Reshaping an antibody against the helix-turn-helix domain of GabR

The surface this antibody Fv covers runs from one helix, along a leucine-bearing loop, to a second helix, and takes in neighboring strands. It belongs to the GntR-type helix-turn-helix domain of GabR, a transcriptional regulator from Bacillus subtilis.

Target sequence: DYIYQQIYQKLKKEILSRNLLPHSKVPSKRELAENLKVSVNSVNSAYQQLLAEGYLYAIERKGFFVEEL

Starting antibody: VH: QVQLVESGGGVVRPGRSLRLSCAASGFTFSDYDFNWVRQAPGKGLEWVAYIMPVPSATYYRDSVKGRFTISRDDSKNTLYLQMNSLRTEDTAVYYCARVIDGGGRLGSFSRAMAVWGLGTTVTVSS VL: DIVMTQSPLSLSVTPGEPASISCRSSQSLDFLGIISLLDWYLQKPGHSPQLLIYLASNRASGVPDRFSGSGSGTEYTLKISRVEAEDVGVYYCMQGLKVPFTFGQGTKLEIK

Computed backbone of the complex, before any changes:
Amino acid sequence: DYIYQQIYQKLKKEILSRNLLPHSKVPSKRELAENLKVSVNSVNSAYQQLLAEGYLYAIERKGFFVEEL
Amino acid sequence: QVQLVESGGGVVRPGRSLRLSCAASGFTFSDYDFNWVRQAPGKGLEWVAYIMPVPSATYYRDSVKGRFTISRDDSKNTLYLQMNSLRTEDTAVYYCARVIDGGGRLGSFSRAMAVWGLGTTVTVSS
Amino acid sequence: DIVMTQSPLSLSVTPGEPASISCRSSQSLDFLGIISLLDWYLQKPGHSPQLLIYLASNRASGVPDRFSGSGSGTEYTLKISRVEAEDVGVYYCMQGLKVPFTFGQGTKLEIK
Repeated sequence: DYIYQQIYQKLKKEILSRNLLPHSKVPSKRELAENLKVSVNSVNSAYQQLLAEGYLYAIERKGFFVEEL
Repeated sequence: QVQLVESGGGVVRPGRSLRLSCAASGFTFSDYDFNWVRQAPGKGLEWVAYIMPVPSATYYRDSVKGRFTISRDDSKNTLYLQMNSLRTEDTAVYYCARVIDGGGRLGSFSRAMAVWGLGTTVTVSS
Repeated sequence: DIVMTQSPLSLSVTPGEPASISCRSSQSLDFLGIISLLDWYLQKPGHSPQLLIYLASNRASGVPDRFSGSGSGTEYTLKISRVEAEDVGVYYCMQGLKVPFTFGQGTKLEIK
């Protein structure tokens, strides 16, 4: 429900504050879901929104990375 | 066995250049982030520079920005530090260090340095 | 820059007794509300640094369980439950949250 929005906002905050440096690799969806104790689907929704809004980018077979804004 | 070995240190006059190399073995070099960390004689540890694997991004302490360049050659499993316009305050033992494996416990967010080289000494004096 | 302040700067410990080292940061090192980007290293005399603890409380591979780390926010502690002769050296905390990454000034541990 709004769980994915909370994940999205937390990650966005860390990106905008530069605690997540540009080009840093973010954890796999499964790893983050396990540590936040949420569903993988919620993490996927958050990652997809961050991708769509240009906060993350993907490299095939490598994972997700923080965009330079 | 996982290993990092630095080389290229020496004694130089101020204003000169040196290139440090860090030869890596025993692991997949292209998967890891690396740092250079230095230690002046009798002093504590000081972070110098950081490089990510793909895409390569680099970060420096302010006092070396514009003078030092960290780089990597994944085909040779080697990390470099090009040090230009050297100053006496750059005198230190220089370590290369591999950042921890990113698996589990959100380790991909960690910048902890799990493997260190033996260090190479740079002395800048008149 | 985040300033890291260690205390004490030096301590002398009888073998078999506990030791505790504090590290304070000028800013919170908390990240995502669930981890802290604070690491501990030991540099034994004449050696390169070695990682002891990462993310405040996780022991690095091969580190004995007598070492433990704790803390969050701006205050962190490294504890050695029973000091051994091989634990002699200088201990450093490091923050990995913001560039420039910064170390504490070091704590020298000696055997009494």

All structures and binding effects here are computed predictions, not experimental measurements. Numbering is sequential along each chain and follows no antibody scheme. Antibody residues are marked VH or VL, and unmarked residues belong to the target. Each variant is built on and compared with the current lead, initially the starting antibody.

What does VH M52F+V54N+Y59V do? In CDR-H2, VH M52 rests against L21, H23 and S24, VH V54 grazes I59 and F65, and VH Y59 contacts L21 and hydrogen-bonds to the P22 backbone. The variant is predicted to bind worse. The phenylalanine keeps the methionine's partners and the asparagine's backbone bonds to Y57, but the valine hardly reaches L21 and lacks the P22 bond, a plausible cost.

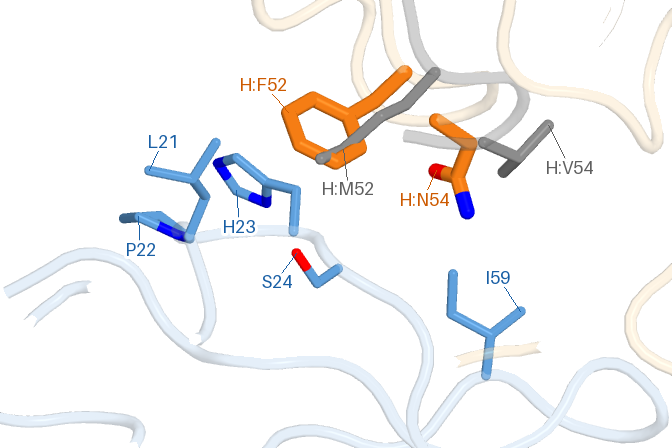
VH M52F+V54N near L21, H23, S24 and I59, with old side chains gray, new ones orange and target residues blue. The close-ups each come from a single predicted structure, whose polar contacts are dashed; the text follows the consensus of the predictions, so the two can differ.

How does VH M52L+G102N+G104R fare? It alters the same methionine and two CDR-H3 glycines that skim E31. The combination is predicted to be neutral and is not kept. The leucine loses L21 and VH P55 leaves H23 and Y57, while VH R104 makes a backbone hydrogen bond to E31 and VH D101 pairs with K25. Gains and losses may cancel.

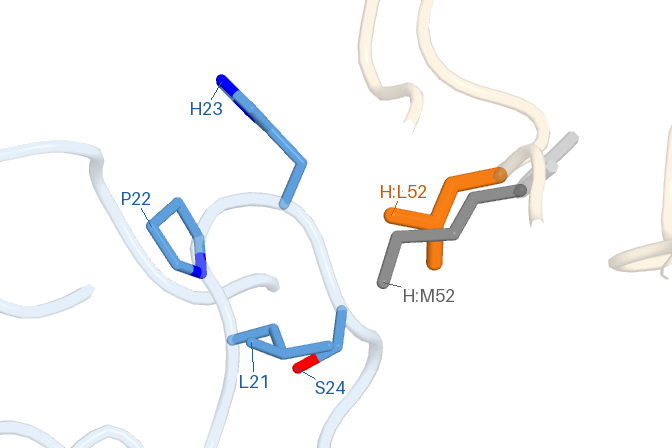
VH M52L beside target residues L21 through S24.

What about VH L106E + VL K98Q? VH L106 nestles among target P27, E31, L32 and N35, while VL K98 in CDR-L3 hydrogen-bonds to N19 and the S17 backbone. Predicted affinity falls sharply. The antibody shifts, with the glutamate engaging S28 and R30 and the glutamine keeping only N19. A charge probably suits the leucine's partly nonpolar niche poorly.

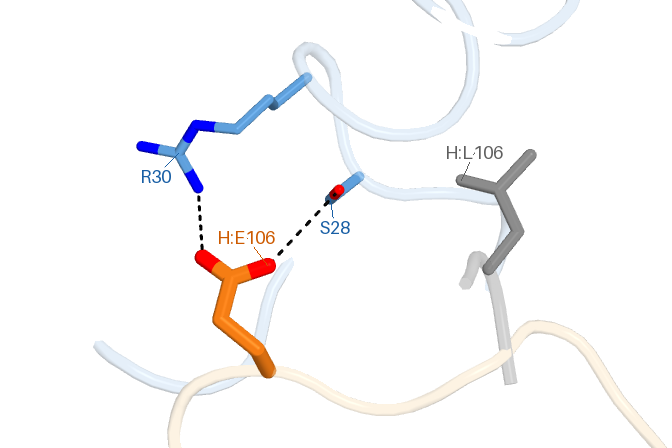
VH L106E near S28 and R30, with the old antibody overlaid on the new pose.

What follows from VH M52P+F109L? Besides the methionine over L21, H23 and S24, this replaces a CDR-H3 ring lying against L20, V26 and P27. The variant underperforms in silico. Of those partners, the proline retains only H23 and the leucine only P27, so thinner coverage of the target loop may be responsible.

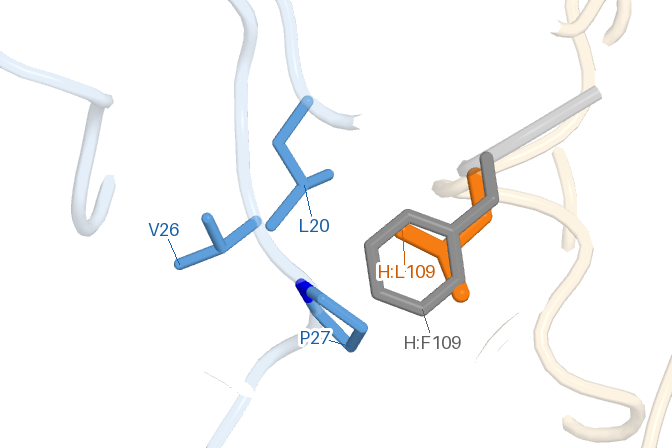
VH F109L with L20, V26 and P27.

And VH L106K + VL L97Y? The first leucine sits between P27 and the second helix, and the other contacts N19. This variant is predicted to bind far worse. It cannot be placed reliably on the target, so contacts offer no explanation, although the result fits a distaste for charge at VH 106.

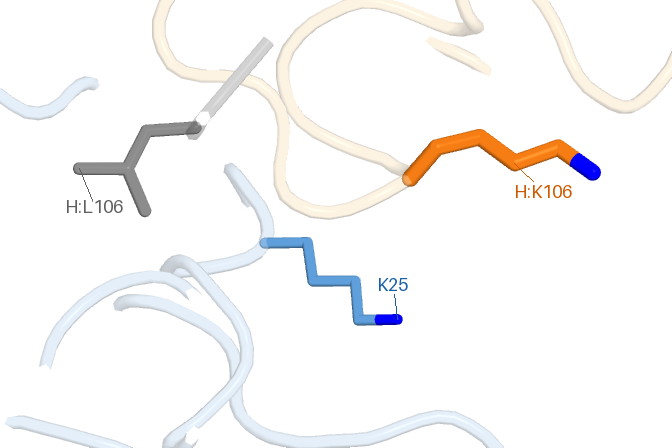
VH L106K and target K25, with the old antibody overlaid on the new pose.

How does VH P55R + VL K98Q compare? The CDR-H2 proline touches H23 and Y57, and the lysine bonds to S17 and N19. Predicted affinity rises, and this becomes the current lead. Both new residues preserve those interactions, the arginine adds a salt bridge to E67, and VH V54 settles against Y57 and F65. Closer engagement of the strands may help, but neither substitution is tested alone.

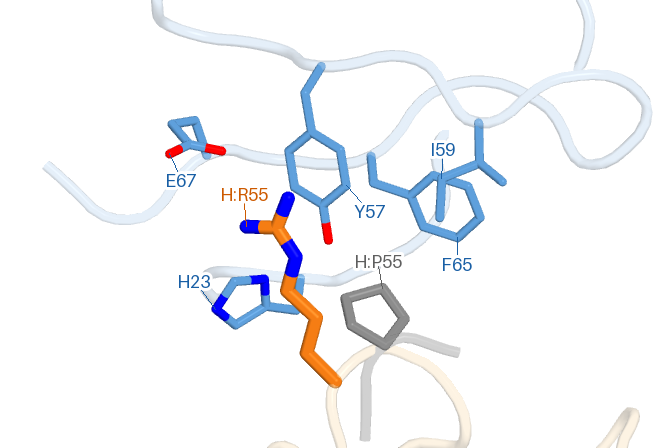
VH P55R among H23, Y57, F65 and E67.

What comes of VH M52I + VL G33D? The methionine still spans L21, H23 and S24, whereas the CDR-L1 glycine has no lasting partner. The pair is slightly disfavored by the calculation. The aspartate forms a salt bridge with K10, but the isoleucine misses L21 and its CDR-H2 neighbors loosen, perhaps outweighing that gain.

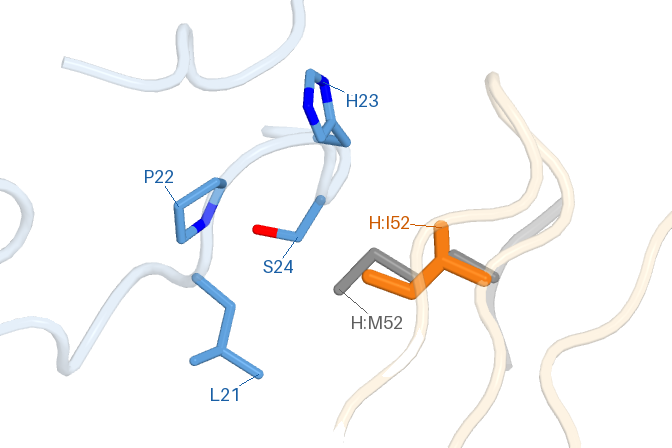
VH M52I alongside L21, H23 and S24.

What does VH M52P+F109L do in the current lead? Here the methionine has its usual partners, and the phenylalanine meets L20 and P27. Predicted affinity is about unchanged, and the lead stands. The proline again holds only H23, but the leucine now matches the ring's contacts and VH Y59 trades its P22 hydrogen bond for one to H23. The pair's cost apparently depends on its surroundings.

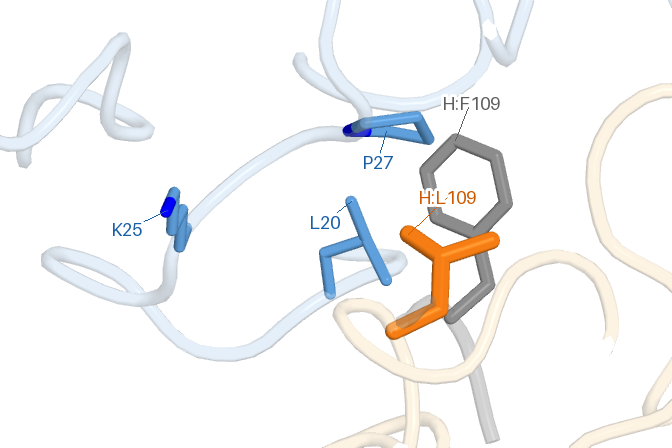
VH F109L next to L20, K25 and P27.

Where does VH Y59M + VL L97Q land? The tyrosine engages L21 and the P22 backbone, and the leucine leans on N19. The pair is predicted to be deleterious. The new side chains still reach L21 and N19, but the P22 hydrogen bond disappears, and VH Y50 and VH M52 slip off L21. The tyrosine may help organize this patch.

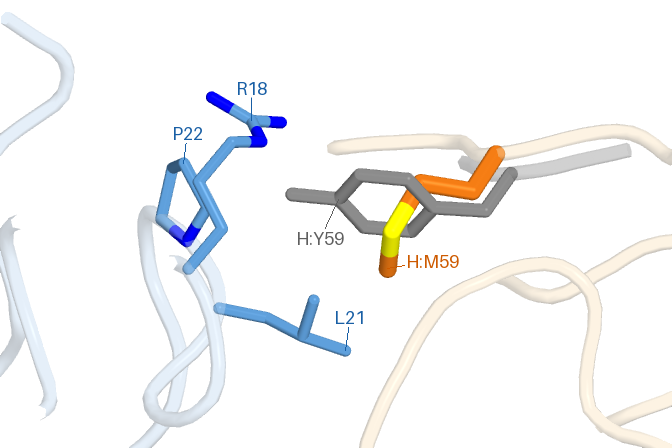
VH Y59M with R18, L21 and P22.

What is the effect of VH M52L+S108G+R111K? Along with the methionine on the target loop, this changes a CDR-H3 serine brushing K25, V26 and P27 and an arginine bonded to the N19 backbone. The calculation shows no clear preference, so the lead stays. The N19 bond and the salt bridge from VH R55 to E67 both vanish, suggesting that neither is essential, while VH G104 gains a backbone bond to E31.

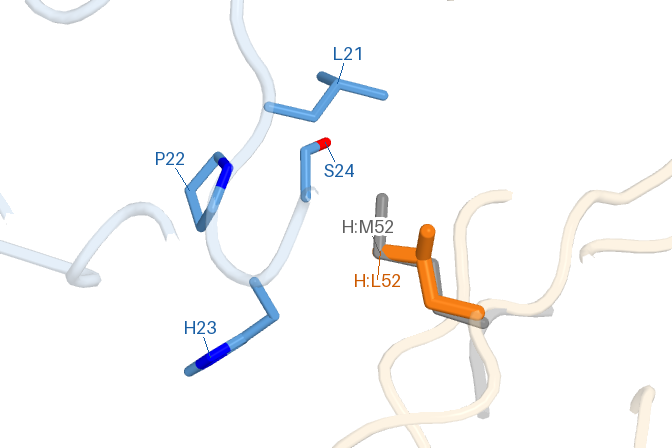
VH M52L facing L21, P22, H23 and S24.

How about VH M52L+R55Q? The methionine covers L21, H23 and S24, and the arginine reaches H23, Y57 and E67. The variant performs about equally in silico and is set aside. The leucine gives up L21 and the glutamine keeps only H23, which again argues against a decisive role for the E67 salt bridge.

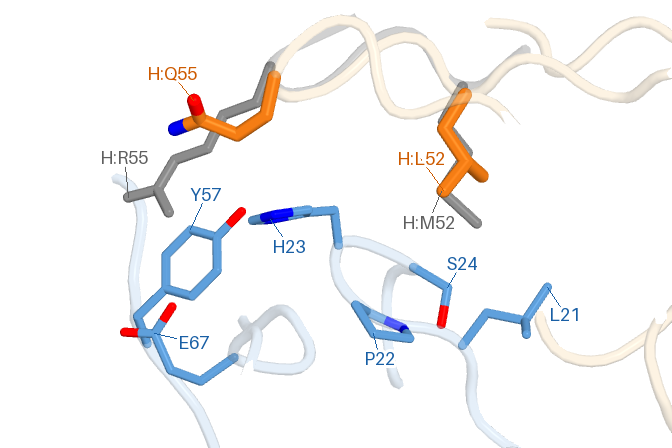
VH M52L+R55Q near L21, H23, Y57 and E67.

What happens with VH G103S + VL D30V+F31L? The glycine skims E31, while in CDR-L1 the aspartate grazes E14 and the phenylalanine lies against E14, N19 and L20. The variant outperforms the current lead in silico and replaces it. These positions keep similar contacts, but the backbones of VH G104 and VH R105 now bond to E31. Those bonds, or removal of a negative charge near E14, could explain the gain.

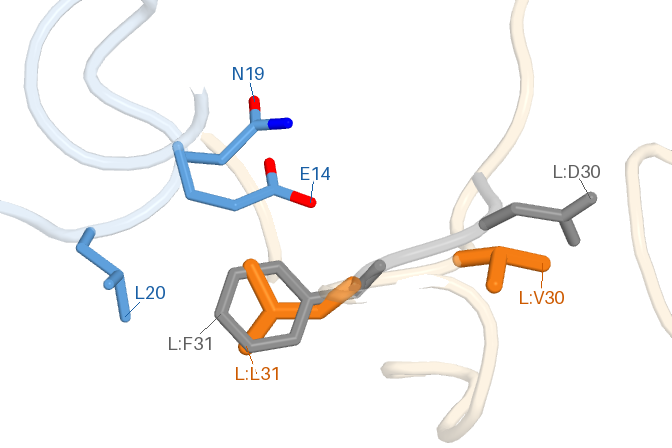
VL D30V+F31L beside E14, N19 and L20.

How does VL L31Y+L32M+I34A perform? VL L31 contacts E14, N19 and L20, VL L32 lies along K10, L11 and E14, and VL I34 meets L36. Predicted affinity drops steeply. The methionine preserves its position's contacts, but the tyrosine loses N19, the alanine scarcely reaches L36, and VH L106 leaves P27. A poorer nonpolar fit seems likely, though no single substitution can be blamed.

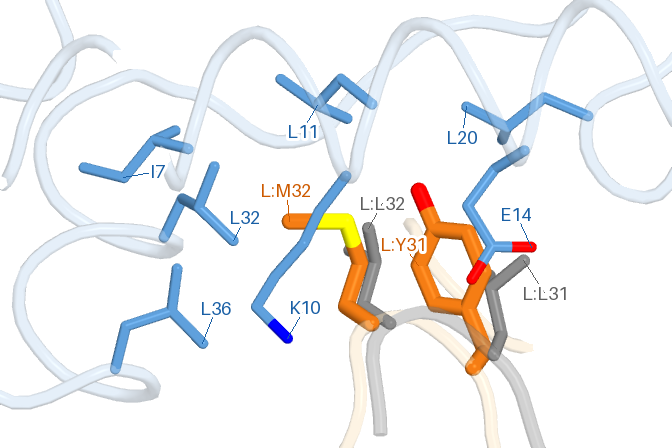
VL L31Y+L32M against K10, L11, E14 and L20.

What does VH R105D+S108V bring? In CDR-H3, the arginine bonds to E31 through its backbone, and the serine only brushes K25, V26 and P27. The pair is predicted to be slightly beneficial and is carried forward. The aspartate keeps the backbone bond, while the valine sits firmly against that stretch of loop, the likelier source of the small gain.

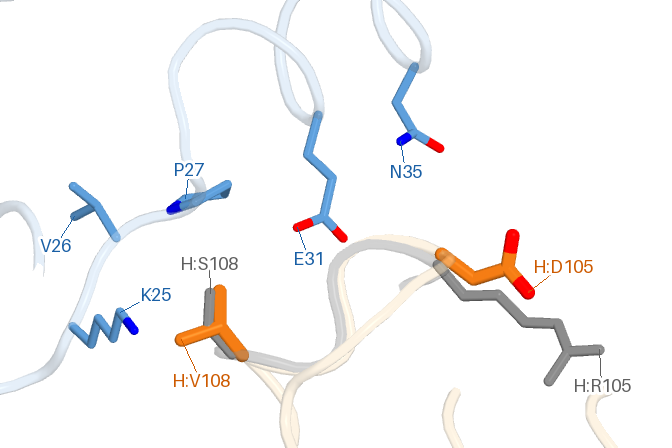
VH R105D+S108V with K25, V26, P27 and E31.

And VH G102Q+D105P+V108S? The glycine has no stable contact, the aspartate bonds to E31, and the valine covers K25 through P27. This variant is disfavored by the calculation. The glutamine hydrogen-bonds to K25, but the serine retains only K25, and proline, lacking a backbone NH, loses the E31 bond. Reduced loop coverage may be the main cost.

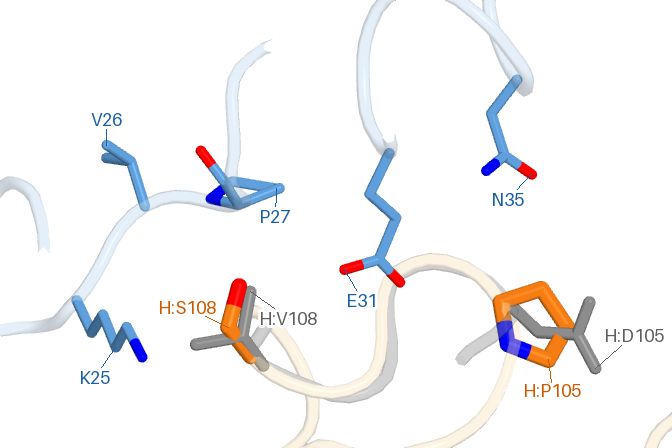
VH D105P+V108S near K25, P27, E31 and N35.

Where does VH P53Y+D105P stand? VH P53 in CDR-H2 has no regular partner, and VH D105 makes its backbone bond to E31. Predicted affinity holds level, and the lead is retained. The tyrosine lightly touches K25, K62 and F65, and the new proline again forfeits the E31 bond. That bond seems dispensable, unless a new one from VH R111 to S24 compensates.

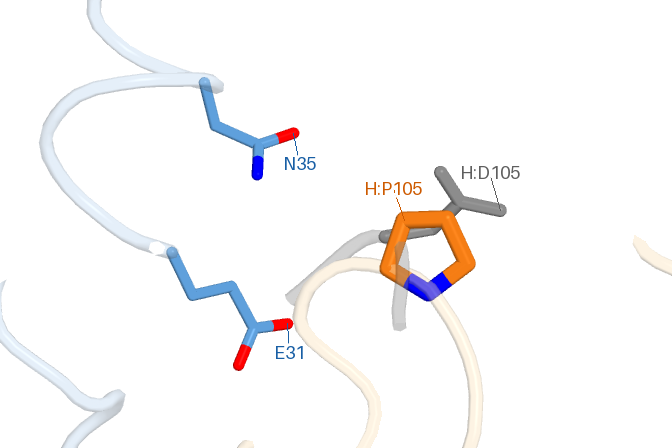
VH D105P beside E31 and N35.

What results from VH F109W + VL L32K? The phenylalanine rests on L20 and P27, and the leucine contacts K10, L11 and E14, with a backbone bond to E14. The pair is predicted to be strongly deleterious. The tryptophan keeps the same partners, whereas the lysine bonds to the K10 backbone but loses L11 and the E14 bond. Charge at a nonpolar contact is a likely cause, though the larger ring may contribute.

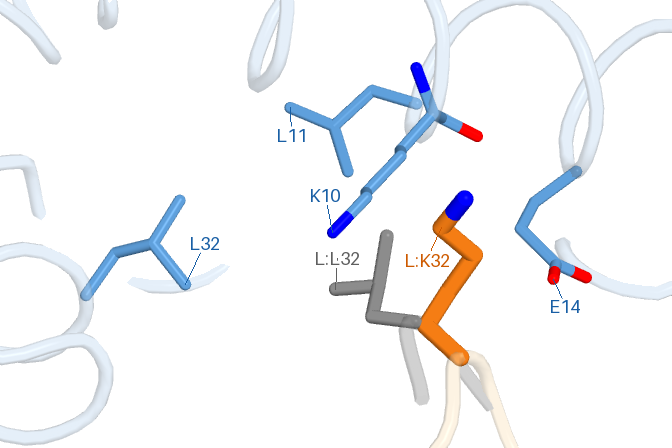
VL L32K among target K10, L11, E14 and L32.

How does VH D105R+V108D turn out? The aspartate's backbone holds E31, and the valine lies over K25, V26 and P27. The change is predicted to be neutral and is not adopted. The arginine keeps the backbone bond, and the new aspartate covers the same loop residues. Its salt bridge to K25 may be offset by repulsion from nearby E31.

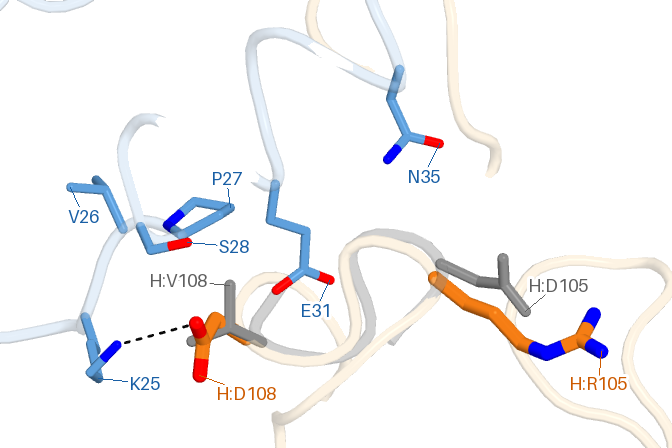
VH D105R+V108D with K25, V26, P27 and E31.

Which design is best overall? It carries VH P55R+G103S+R105D+S108V and VL D30V+F31L+K98Q. It is predicted to bind far better than the starting antibody, with a confidently modelled interface.

Final antibody: VH: QVQLVESGGGVVRPGRSLRLSCAASGFTFSDYDFNWVRQAPGKGLEWVAYIMPVRSATYYRDSVKGRFTISRDDSKNTLYLQMNSLRTEDTAVYYCARVIDGSGDLGVFSRAMAVWGLGTTVTVSS VL: DIVMTQSPLSLSVTPGEPASISCRSSQSLVLLGIISLLDWYLQKPGHSPQLLIYLASNRASGVPDRFSGSGSGTEYTLKISRVEAEDVGVYYCMQGLQVPFTFGQGTKLEIK

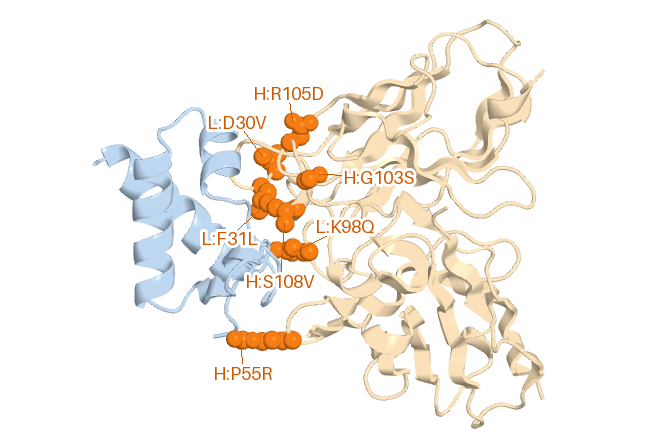
The whole final complex, with the target pale blue, the antibody pale orange and side chains that differ from the start as orange spheres.

What does this target want from a binder? The predictions favor nonpolar side chains against its helices: leucine at VH 106 beside P27 and target L32, leucine at VL 32 against L11, and probably isoleucine at VL 34 against L36. Along the loop, they favor tyrosine at VH 59 for L21 and the P22 backbone, a side chain such as valine at VH 108 that covers K25 through P27, and a hydrophobic residue at VH 109. Backbone hydrogen bonds to E14 and E31, and a polar VL 98 reaching S17 and N19, complete the fit. VH 52, VH 55 and VH 105 appear more tolerant.

Because the substitutions come in groups, these preferences are inferences. The predictions argue against placing charge at VH 106 or VL 32, removing the VH 59 tyrosine, or trading close nonpolar contact for a new salt bridge.